Engineer: The target is adhesion protein FadA from Flavobacteriales: MKNILFLTFLFFSSLLFSQASGEAIAEGHYKRQVSNAAYEKALNEMQTSAKRSADEKLKQLNEKFELNFAQNKKFKSKLSLLQQKKMKIQSEIMESNSEREKHKLDEKVSTFNLEIEKLNEKIKANESELVVLQESYNKLNK

The starting nanobody, numbered sequentially along its chain, is: QVQLVESGGGLVQVGGSLRLSCVVSGSFINFGYLGWYRQAPGKRREMVADITFLGSTDYAGSVKGRFTISRDNAKKTSYLQMNNVKPEDTGVYYCRLFSINGYWGQGTQVTVSS

Backbone model:
Amino acid sequence: MKNILFLTFLFFSSLLFSQASGEAIAEGHYKRQVSNAAYEKALNEMQTSAKRSADEKLKQLNEKFELNFAQNKKFKSKLSLLQQKKMKIQSEIMESNSEREKHKLDEKVSTFNLEIEKLNEKIKANESELVVLQESYNKLNK
Amino acid sequence: QVQLVESGGGLVQVGGSLRLSCVVSGSFINFGYLGWYRQAPGKRREMVADITFLGSTDYAGSVKGRFTISRDNAKKTSYLQMNNVKPEDTGVYYCRLFSINGYWGQGTQVTVSS
Repeated sequence: MKNILFLTFLFFSSLLFSQASGEAIAEGHYKRQVSNAAYEKALNEMQTSAKRSADEKLKQLNEKFELNFAQNKKFKSKLSLLQQKKMKIQSEIMESNSEREKHKLDEKVSTFNLEIEKLNEKIKANESELVVLQESYNKLNK
Repeated sequence: QVQLVESGGGLVQVGGSLRLSCVVSGSFINFGYLGWYRQAPGKRREMVADITFLGSTDYAGSVKGRFTISRDNAKKTSYLQMNNVKPEDTGVYYCRLFSINGYWGQGTQVTVSS
């Protein structure tokens, strides 16, 4: 009987001691509890701000992808048209009986070749940027 | 690393429909740009359709109006809906992820029979 009451008293006194101990201990517990609440609030605000910043980076990256995609689509369409025009002129050269006409048509082919080369360079640059943009996606890890 | 697995290929009659799937798996990677390509025997791989993360699309002229590319970003999956198929649509279909390493799947065979 005494040993059971003593053990239950020690159990209650250890619980009460954490709450009903001297004013210094109660004040220390209150300060620690307030500090933990402030820490958790600051942590939550940091996590919310970090998520917002990551969402903004993803939005900006998606906009860069869309711009690159649209530009490259236009460049490829222009390239296809120039290649068709070049092929038509090359057929006219094969069918011509005039050396003067062949020379003028050859100059046109040279002009198309220069424009095709410039457009291919723009396409390659956009494709290189696309690879870099995809690597930026990989780094976001979200 | 990243793996791409195509599925849904098979035999389909001219004028019929087929739906291909590409599941992307591996480490945490956001996929901004996915594509479908195809290769007929003796020919080079050609672009069929591309899709961005936001859903903007581009199609090869030969499939425009008949094929539809889509994606489910949560499932990391791309779909190619093939409608009104033609004999020239026969080939091995590959999905692609644009990156420095250039990831491809192993491909899925589509055979269009008359």

Analyst: All structures and binding effects discussed here are computed predictions, not measurements.

Engineer: Is the Thr52Ile variant predicted to lose or gain affinity relative to the starting nanobody?

Analyst: It loses a great deal of predicted affinity. In CDR2, Thr52 hydrogen-bonds to the target's Glu66 and rests against both that residue and Phe69. With isoleucine, no reliable binding pose emerges, plausibly because it has no hydroxyl to offer the carboxylate. The starting design remains the template, meaning the best so far.

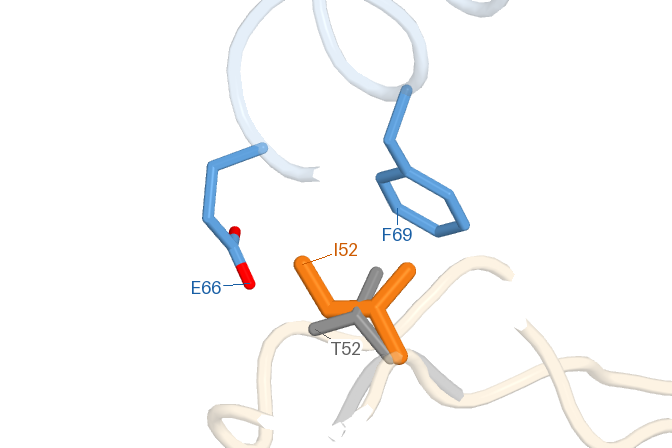
Thr52Ile overlaid on the template's pose near target Glu66 and Phe69, with the old side chain gray, the new one orange and target residues blue. Here and below, any dashes link polar atoms that lie close in one sampled model; some don't hold up in repeat predictions, and the text doesn't count them.

Engineer: Before I put Leu54Tyr/Ile100Tyr on the order sheet, is it expected to hurt binding?

Analyst: Yes, predicted binding suffers badly. Leu54 in CDR2 touches target Asn62 and Glu66. Ile100 in CDR3 lies against target Val131 and Glu135, with a backbone hydrogen bond to the latter. The variant cannot be placed confidently. The aromatic rings may be too bulky, but either mutation could be responsible.

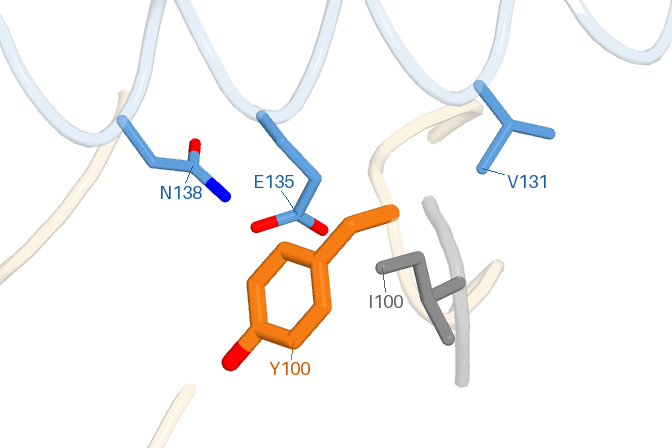
Ile100Tyr overlaid on the template's pose, with target Val131, Glu135 and Asn138.

Engineer: Briefly: Ser56Leu and binding?

Analyst: It impairs predicted binding. The binder's Ser56 hydrogen-bonds to target Glu66 and sits against Phe69, whereas the leucine variant has no dependable pose. As at position 52, I infer that a small hydroxyl group suits this glutamate better than hydrocarbon does.

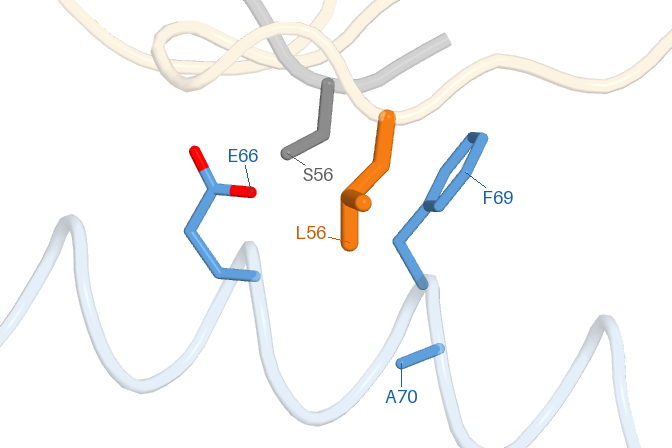
Ser56Leu with target Glu66, Phe69 and Ala70.

Engineer: Is the Tyr33Asp variant modelled to bind less well than the template?

Analyst: Yes, far less well in the predictions. Tyr33 in CDR1 lies on a hydrophobic patch formed by the target's Phe65, Phe69 and Leu130. With aspartate, no convincing complex appears. A short, charged side chain probably cannot cover that patch, and it is costly to remove from water.

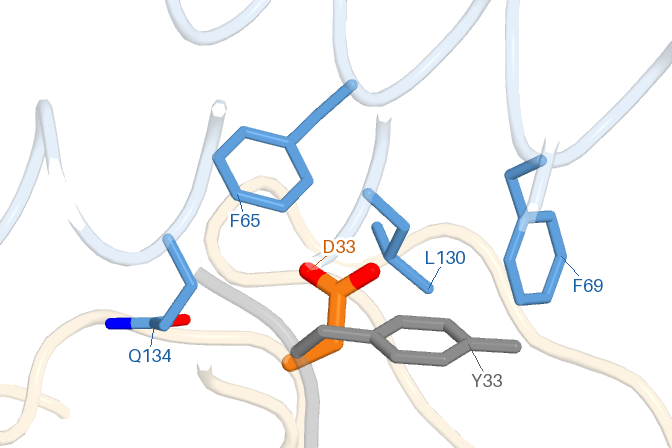
Tyr33Asp superimposed on the template's pose, with target Phe65, Phe69, Leu130 and Gln134.

Engineer: Is the Gly32Lys variant a stronger binder in the predictions?

Analyst: No, it's predicted to be much weaker. The backbone of the binder's Gly32 hydrogen-bonds to target Gln134, and with lysine the placement becomes uncertain. The charge may be hard to accommodate so close to the target's helices.

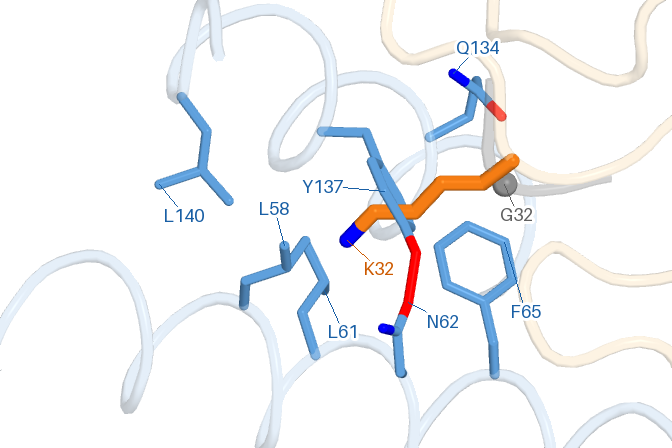
Gly32Lys overlaid on the template's pose, with target residues including Asn62, Phe65, Gln134 and Tyr137.

Engineer: Does Gly32Leu/Tyr33Trp lose or gain computed affinity relative to the template?

Analyst: It gains computed affinity and becomes the template. Trp33 keeps tyrosine's contacts with target Phe65, Phe69 and Leu130, reaches Glu127 and Val131, and makes a backbone hydrogen bond to Gln134. Leu32 only grazes that glutamine, giving up glycine's bond to it.

Elsewhere, binder Phe31 gains contact with target Tyr137 and Asn141, and binder Thr52 with target Phe65, while binder Phe98 leaves target Leu130. The larger indole may cover the hydrophobic patch better, but the mutations arrive together, so neither takes the credit alone.

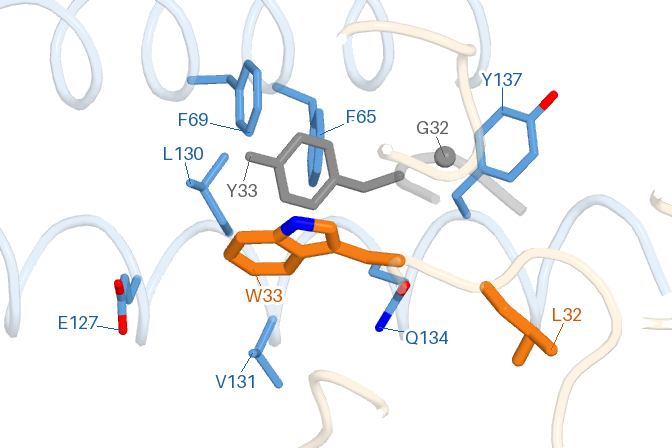
Gly32Leu/Tyr33Trp with target residues including Phe65, Phe69, Leu130 and Gln134.

Engineer: Before I order Asp58Arg, do the predictions say it hurts binding?

Analyst: Yes, modelled binding suffers severely. In this template, Asp58 in CDR2 touches the target's Phe69 and Lys73 and forms a salt bridge with Lys76. Arginine yields no trustworthy pose, plausibly because it brings a positive charge up against those lysines.

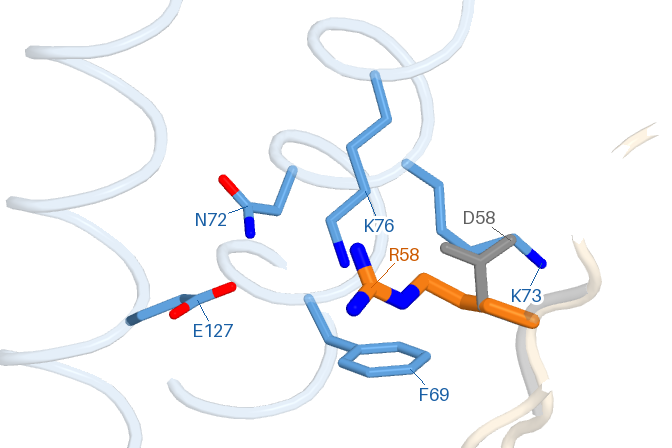
Asp58Arg overlaid on the template's pose, with target residues including Phe69, Lys73 and Lys76.

Engineer: Briefly: Phe31Asp and binding?

Analyst: Essentially no predicted effect, so the template keeps Phe31. That residue lies against target Tyr137, Asn138 and Asn141, with a backbone hydrogen bond to Asn138, whereas aspartate merely brushes target Gln134 and Asn138. Binder Phe53 also leaves target Phe65 and Tyr137, and binder Phe98 loses its backbone bond to target Gln134.

In return, binder Phe28 meets target Asn138, while binder Leu32 reaches target Phe65 and bonds through its backbone to Gln134. These gains may offset the losses.

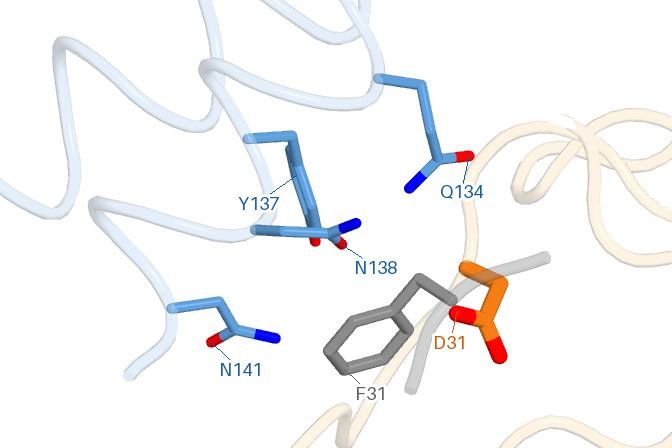
Phe31Asp with target Gln134, Tyr137, Asn138 and Asn141.

Engineer: Is the Trp33Ser variant expected to bind less well than the template?

Analyst: Yes, it's expected to bind far less well. The binder's Trp33 spans target Phe65, Phe69, Glu127, Leu130 and Val131, and its backbone bonds to Gln134. Serine leaves the complex unresolved. Together with the aspartate result, this suggests that the position needs a large, mostly nonpolar surface.

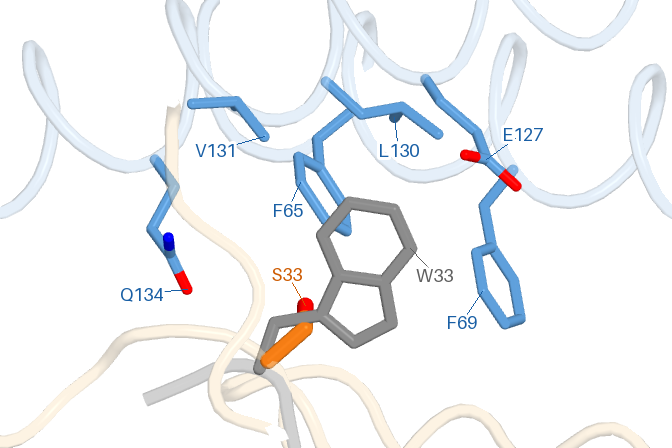
Trp33Ser superimposed on the template's pose, with target residues including Phe65, Phe69, Leu130 and Val131.

Engineer: Is Ile29Pro/Ile100Val predicted to be a stronger binder?

Analyst: No, it's modelled as a much weaker one. Binder Ile29 touches target Asn138, and binder Ile100 touches target Glu135, but the variant has no reliable placement. Proline might distort CDR1, or the shorter valine might loosen CDR3's contact. The effects cannot be separated here.

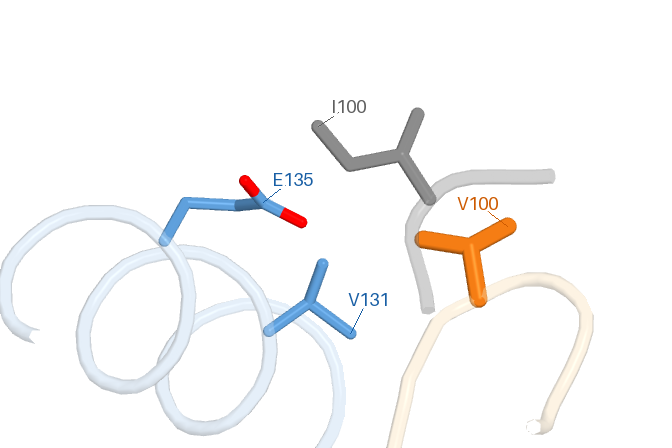
Ile100Val with target Val131 and Glu135.

Engineer: Does Leu54Lys lose or gain predicted affinity against the template?

Analyst: It loses predicted affinity heavily. The binder's Leu54 rests against target Asn62 and Glu66, and lysine gives no credible pose. One might expect it to pair with the glutamate, but leucine's compact, nonpolar shape seems to matter more than an opposite charge.

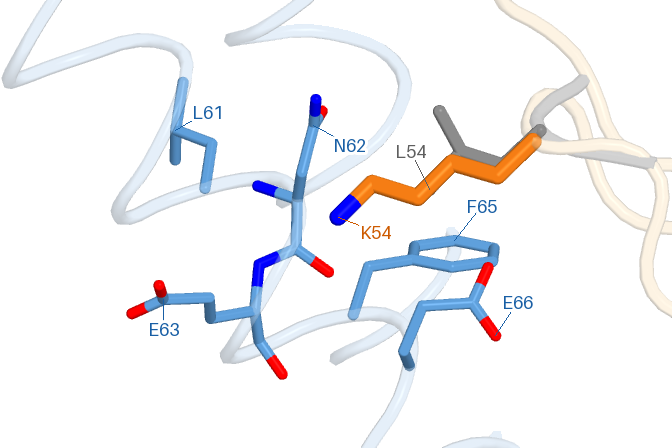
Leu54Lys overlaid on the template's pose, with target residues including Asn62, Glu63 and Glu66.

Engineer: Before Asp58Thr goes on the order sheet, is it expected to hurt binding?

Analyst: Yes, computed binding suffers greatly. The binder's Asp58 sits by target Phe69 and Lys73 and pairs with Lys76, while the threonine variant cannot be positioned with confidence. Since a neutral replacement fares poorly as well as a positive one, aspartate's shape or its negative charge near the lysines probably matters.

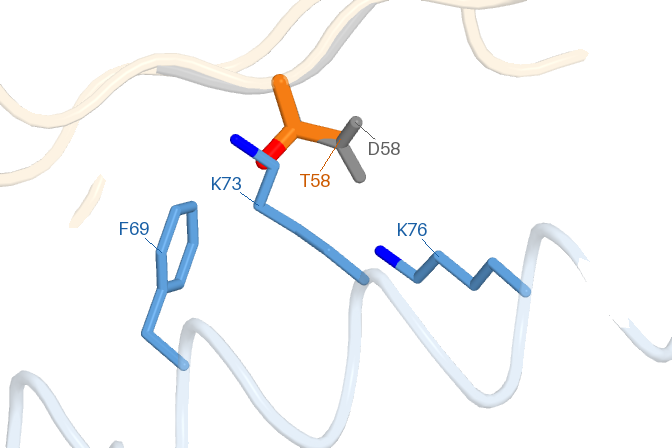
Asp58Thr overlaid on the template's pose, with target Phe69, Lys73 and Lys76.

Engineer: Briefly: Leu54Gln and binding?

Analyst: It sharply impairs predicted binding. Glutamine could in principle hydrogen-bond to target Asn62 or Glu66, which leucine simply leans on, yet no dependable complex results. Because glutamine is uncharged, the shared problem at binder position 54 may be the loss of leucine's nonpolar fit.

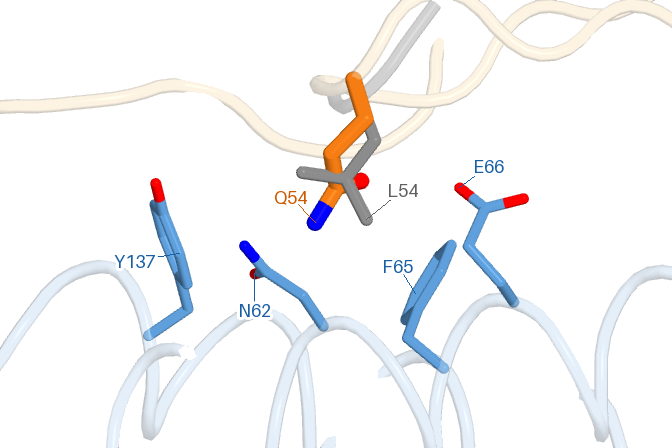
Leu54Gln superimposed on the template's pose, with target Asn62, Phe65, Glu66 and Tyr137.

Engineer: Is the Phe98Pro variant modelled to bind less well than the template?

Analyst: No, it's predicted to bind better, and it becomes the template. Either residue at this CDR3 position makes a backbone hydrogen bond to target Gln134, so the contact changes lie elsewhere. Binder Phe28 gains target Asn138, and binder Leu32 gains target Asn62 and Phe65. Meanwhile, binder Phe31 leaves target Tyr137 and Asn141, and binder Trp33 leaves target Phe69.

Proline restricts the backbone and removes a bulky ring, which may let neighbouring CDR1 settle differently, though the contacts alone don't establish the cause.

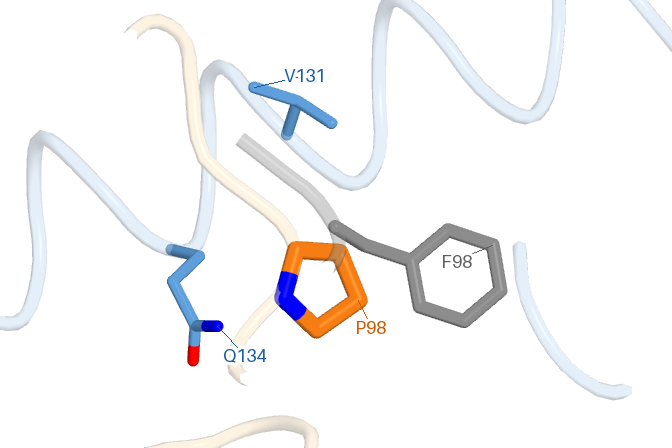
Phe98Pro with target Val131 and Gln134.

Engineer: Is Leu32Gly/Ser56Arg expected to be a stronger binder?

Analyst: No, it's predicted to be far weaker. Binder Leu32 now touches target Asn62, Phe65, Gln134 and Tyr137, with a backbone bond to Gln134. Binder Ser56 still bonds to target Glu66 and touches Phe69. The variant has no convincing pose. Glycine removes a well-placed side chain, and arginine replaces a small hydroxyl-bearing one, so either could explain the loss.

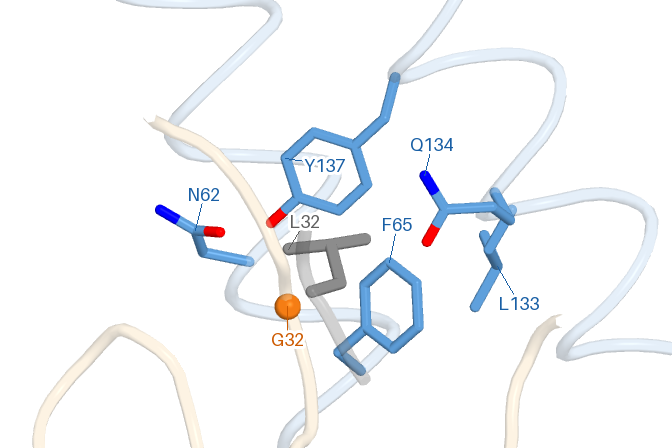
Leu32Gly with target Asn62, Phe65, Leu133, Gln134 and Tyr137.

Engineer: Does Leu54Arg/Pro98Lys lose or gain modelled affinity relative to the template?

Analyst: It loses a lot of modelled affinity. The template has Leu54 against target Asn62 and Glu66, and Pro98 bonded through its backbone to target Gln134. The variant's placement is uncertain. That fits the other replacements of Leu54, although losing proline may contribute too.

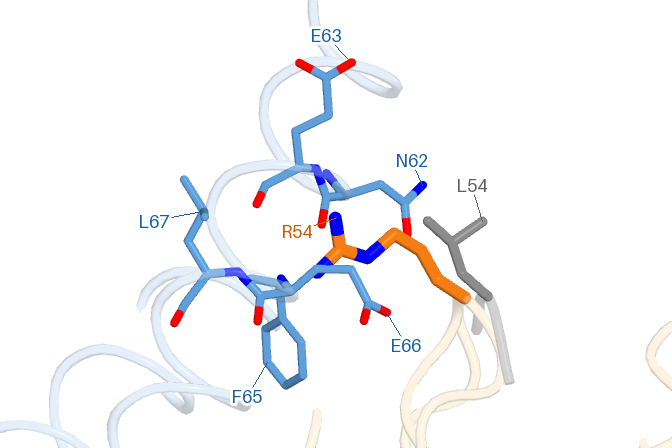
Leu54Arg overlaid on the template's pose, with target residues including Asn62, Glu63 and Glu66.

Engineer: Before I order Pro98Ile, is it predicted to hurt binding?

Analyst: Yes, predicted binding suffers badly. Isoleucine keeps the backbone bond to target Gln134, and binder Trp33 regains target Phe69. However, binder Phe28 loses target Asn138, while binder Leu32 loses target Asn62 and its own backbone bond to Gln134. This again suggests that position 98 acts by influencing how CDR1 sits.

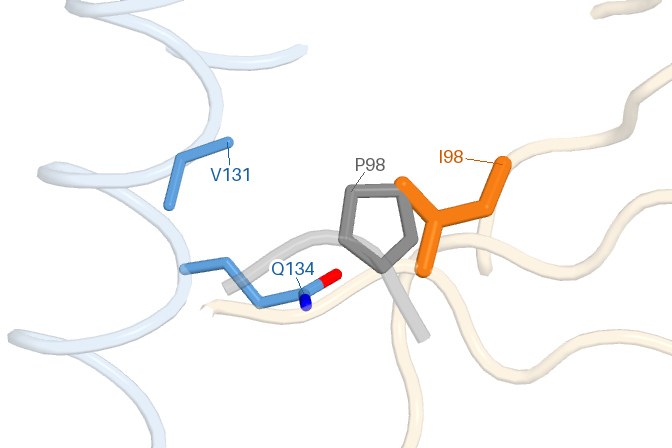
Pro98Ile with target Val131 and Gln134.

Engineer: Briefly: Thr57Tyr and binding?

Analyst: No appreciable predicted effect, so the template keeps Thr57. This CDR2 position hydrogen-bonds to target Lys73 through its backbone with either residue, which probably explains the tolerance. Binder Asp58 loses its contact with target Phe69 and its salt bridge to Lys76, so that bridge alone is unlikely to explain why aspartate is favored.

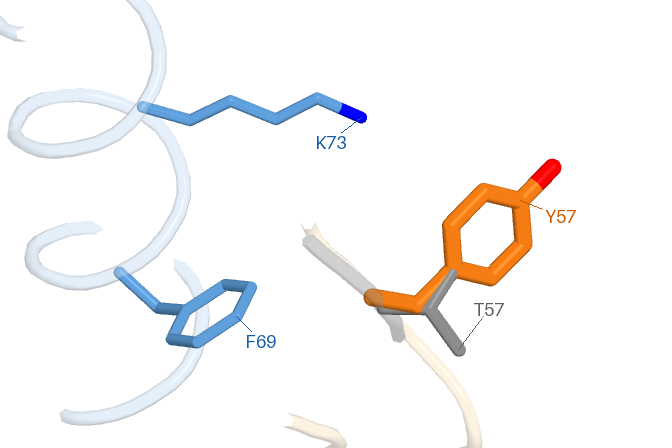
Thr57Tyr with target Phe69 and Lys73.

Engineer: Which design comes out best overall?

Analyst: The one carrying Gly32Leu/Tyr33Trp/Phe98Pro. It is predicted to bind far better than the starting nanobody, with moderate confidence in its modelled interface. Its sequence is: QVQLVESGGGLVQVGGSLRLSCVVSGSFINFLWLGWYRQAPGKRREMVADITFLGSTDYAGSVKGRFTISRDNAKKTSYLQMNNVKPEDTGVYYCRLPSINGYWGQGTQVTVSS

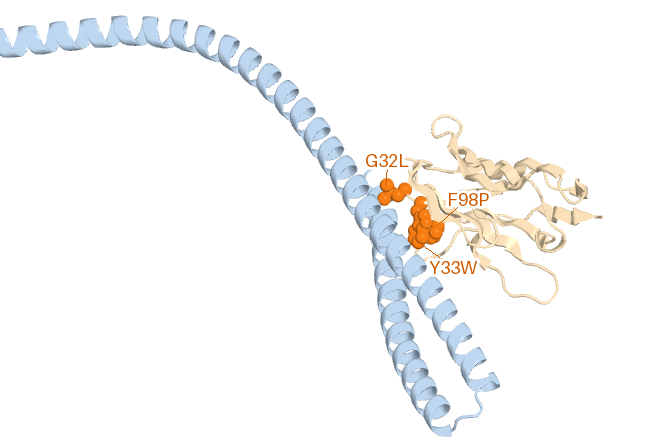
The whole final complex, with the target pale blue, the binder pale orange and the Gly32Leu/Tyr33Trp/Phe98Pro side chains as orange spheres.

Engineer: What does this target want from a binder?

Analyst: The predictions favor hydrophobic coverage of its helices, supported by hydrogen bonds. In CDR1, that means leucine at 32 together with a large aromatic at 33, covering target Phe65, Leu130 and Tyr137. In CDR3, proline is preferred at 98, and the backbones of all these binder residues bond to target Gln134. Binder Ile100 meets target Glu135, though its side-chain needs are not isolated.

In CDR2, the predictions favor small hydroxyl side chains at 52 and 56 for target Glu66, leucine at 54 against target Asn62 and Glu66, and aspartate at 58 near target Lys73 and Lys76. Binder positions 31 and 57 each tolerate the replacement tried.

On the binder, they argue against small polar residues at 33, lysine at 32, isoleucine at 98, hydrocarbon in place of the hydroxyls at 52 and 56, and neutral or positive replacements at 58. They also disfavor polar or charged residues at 54, however inviting the target's nearby glutamate looks.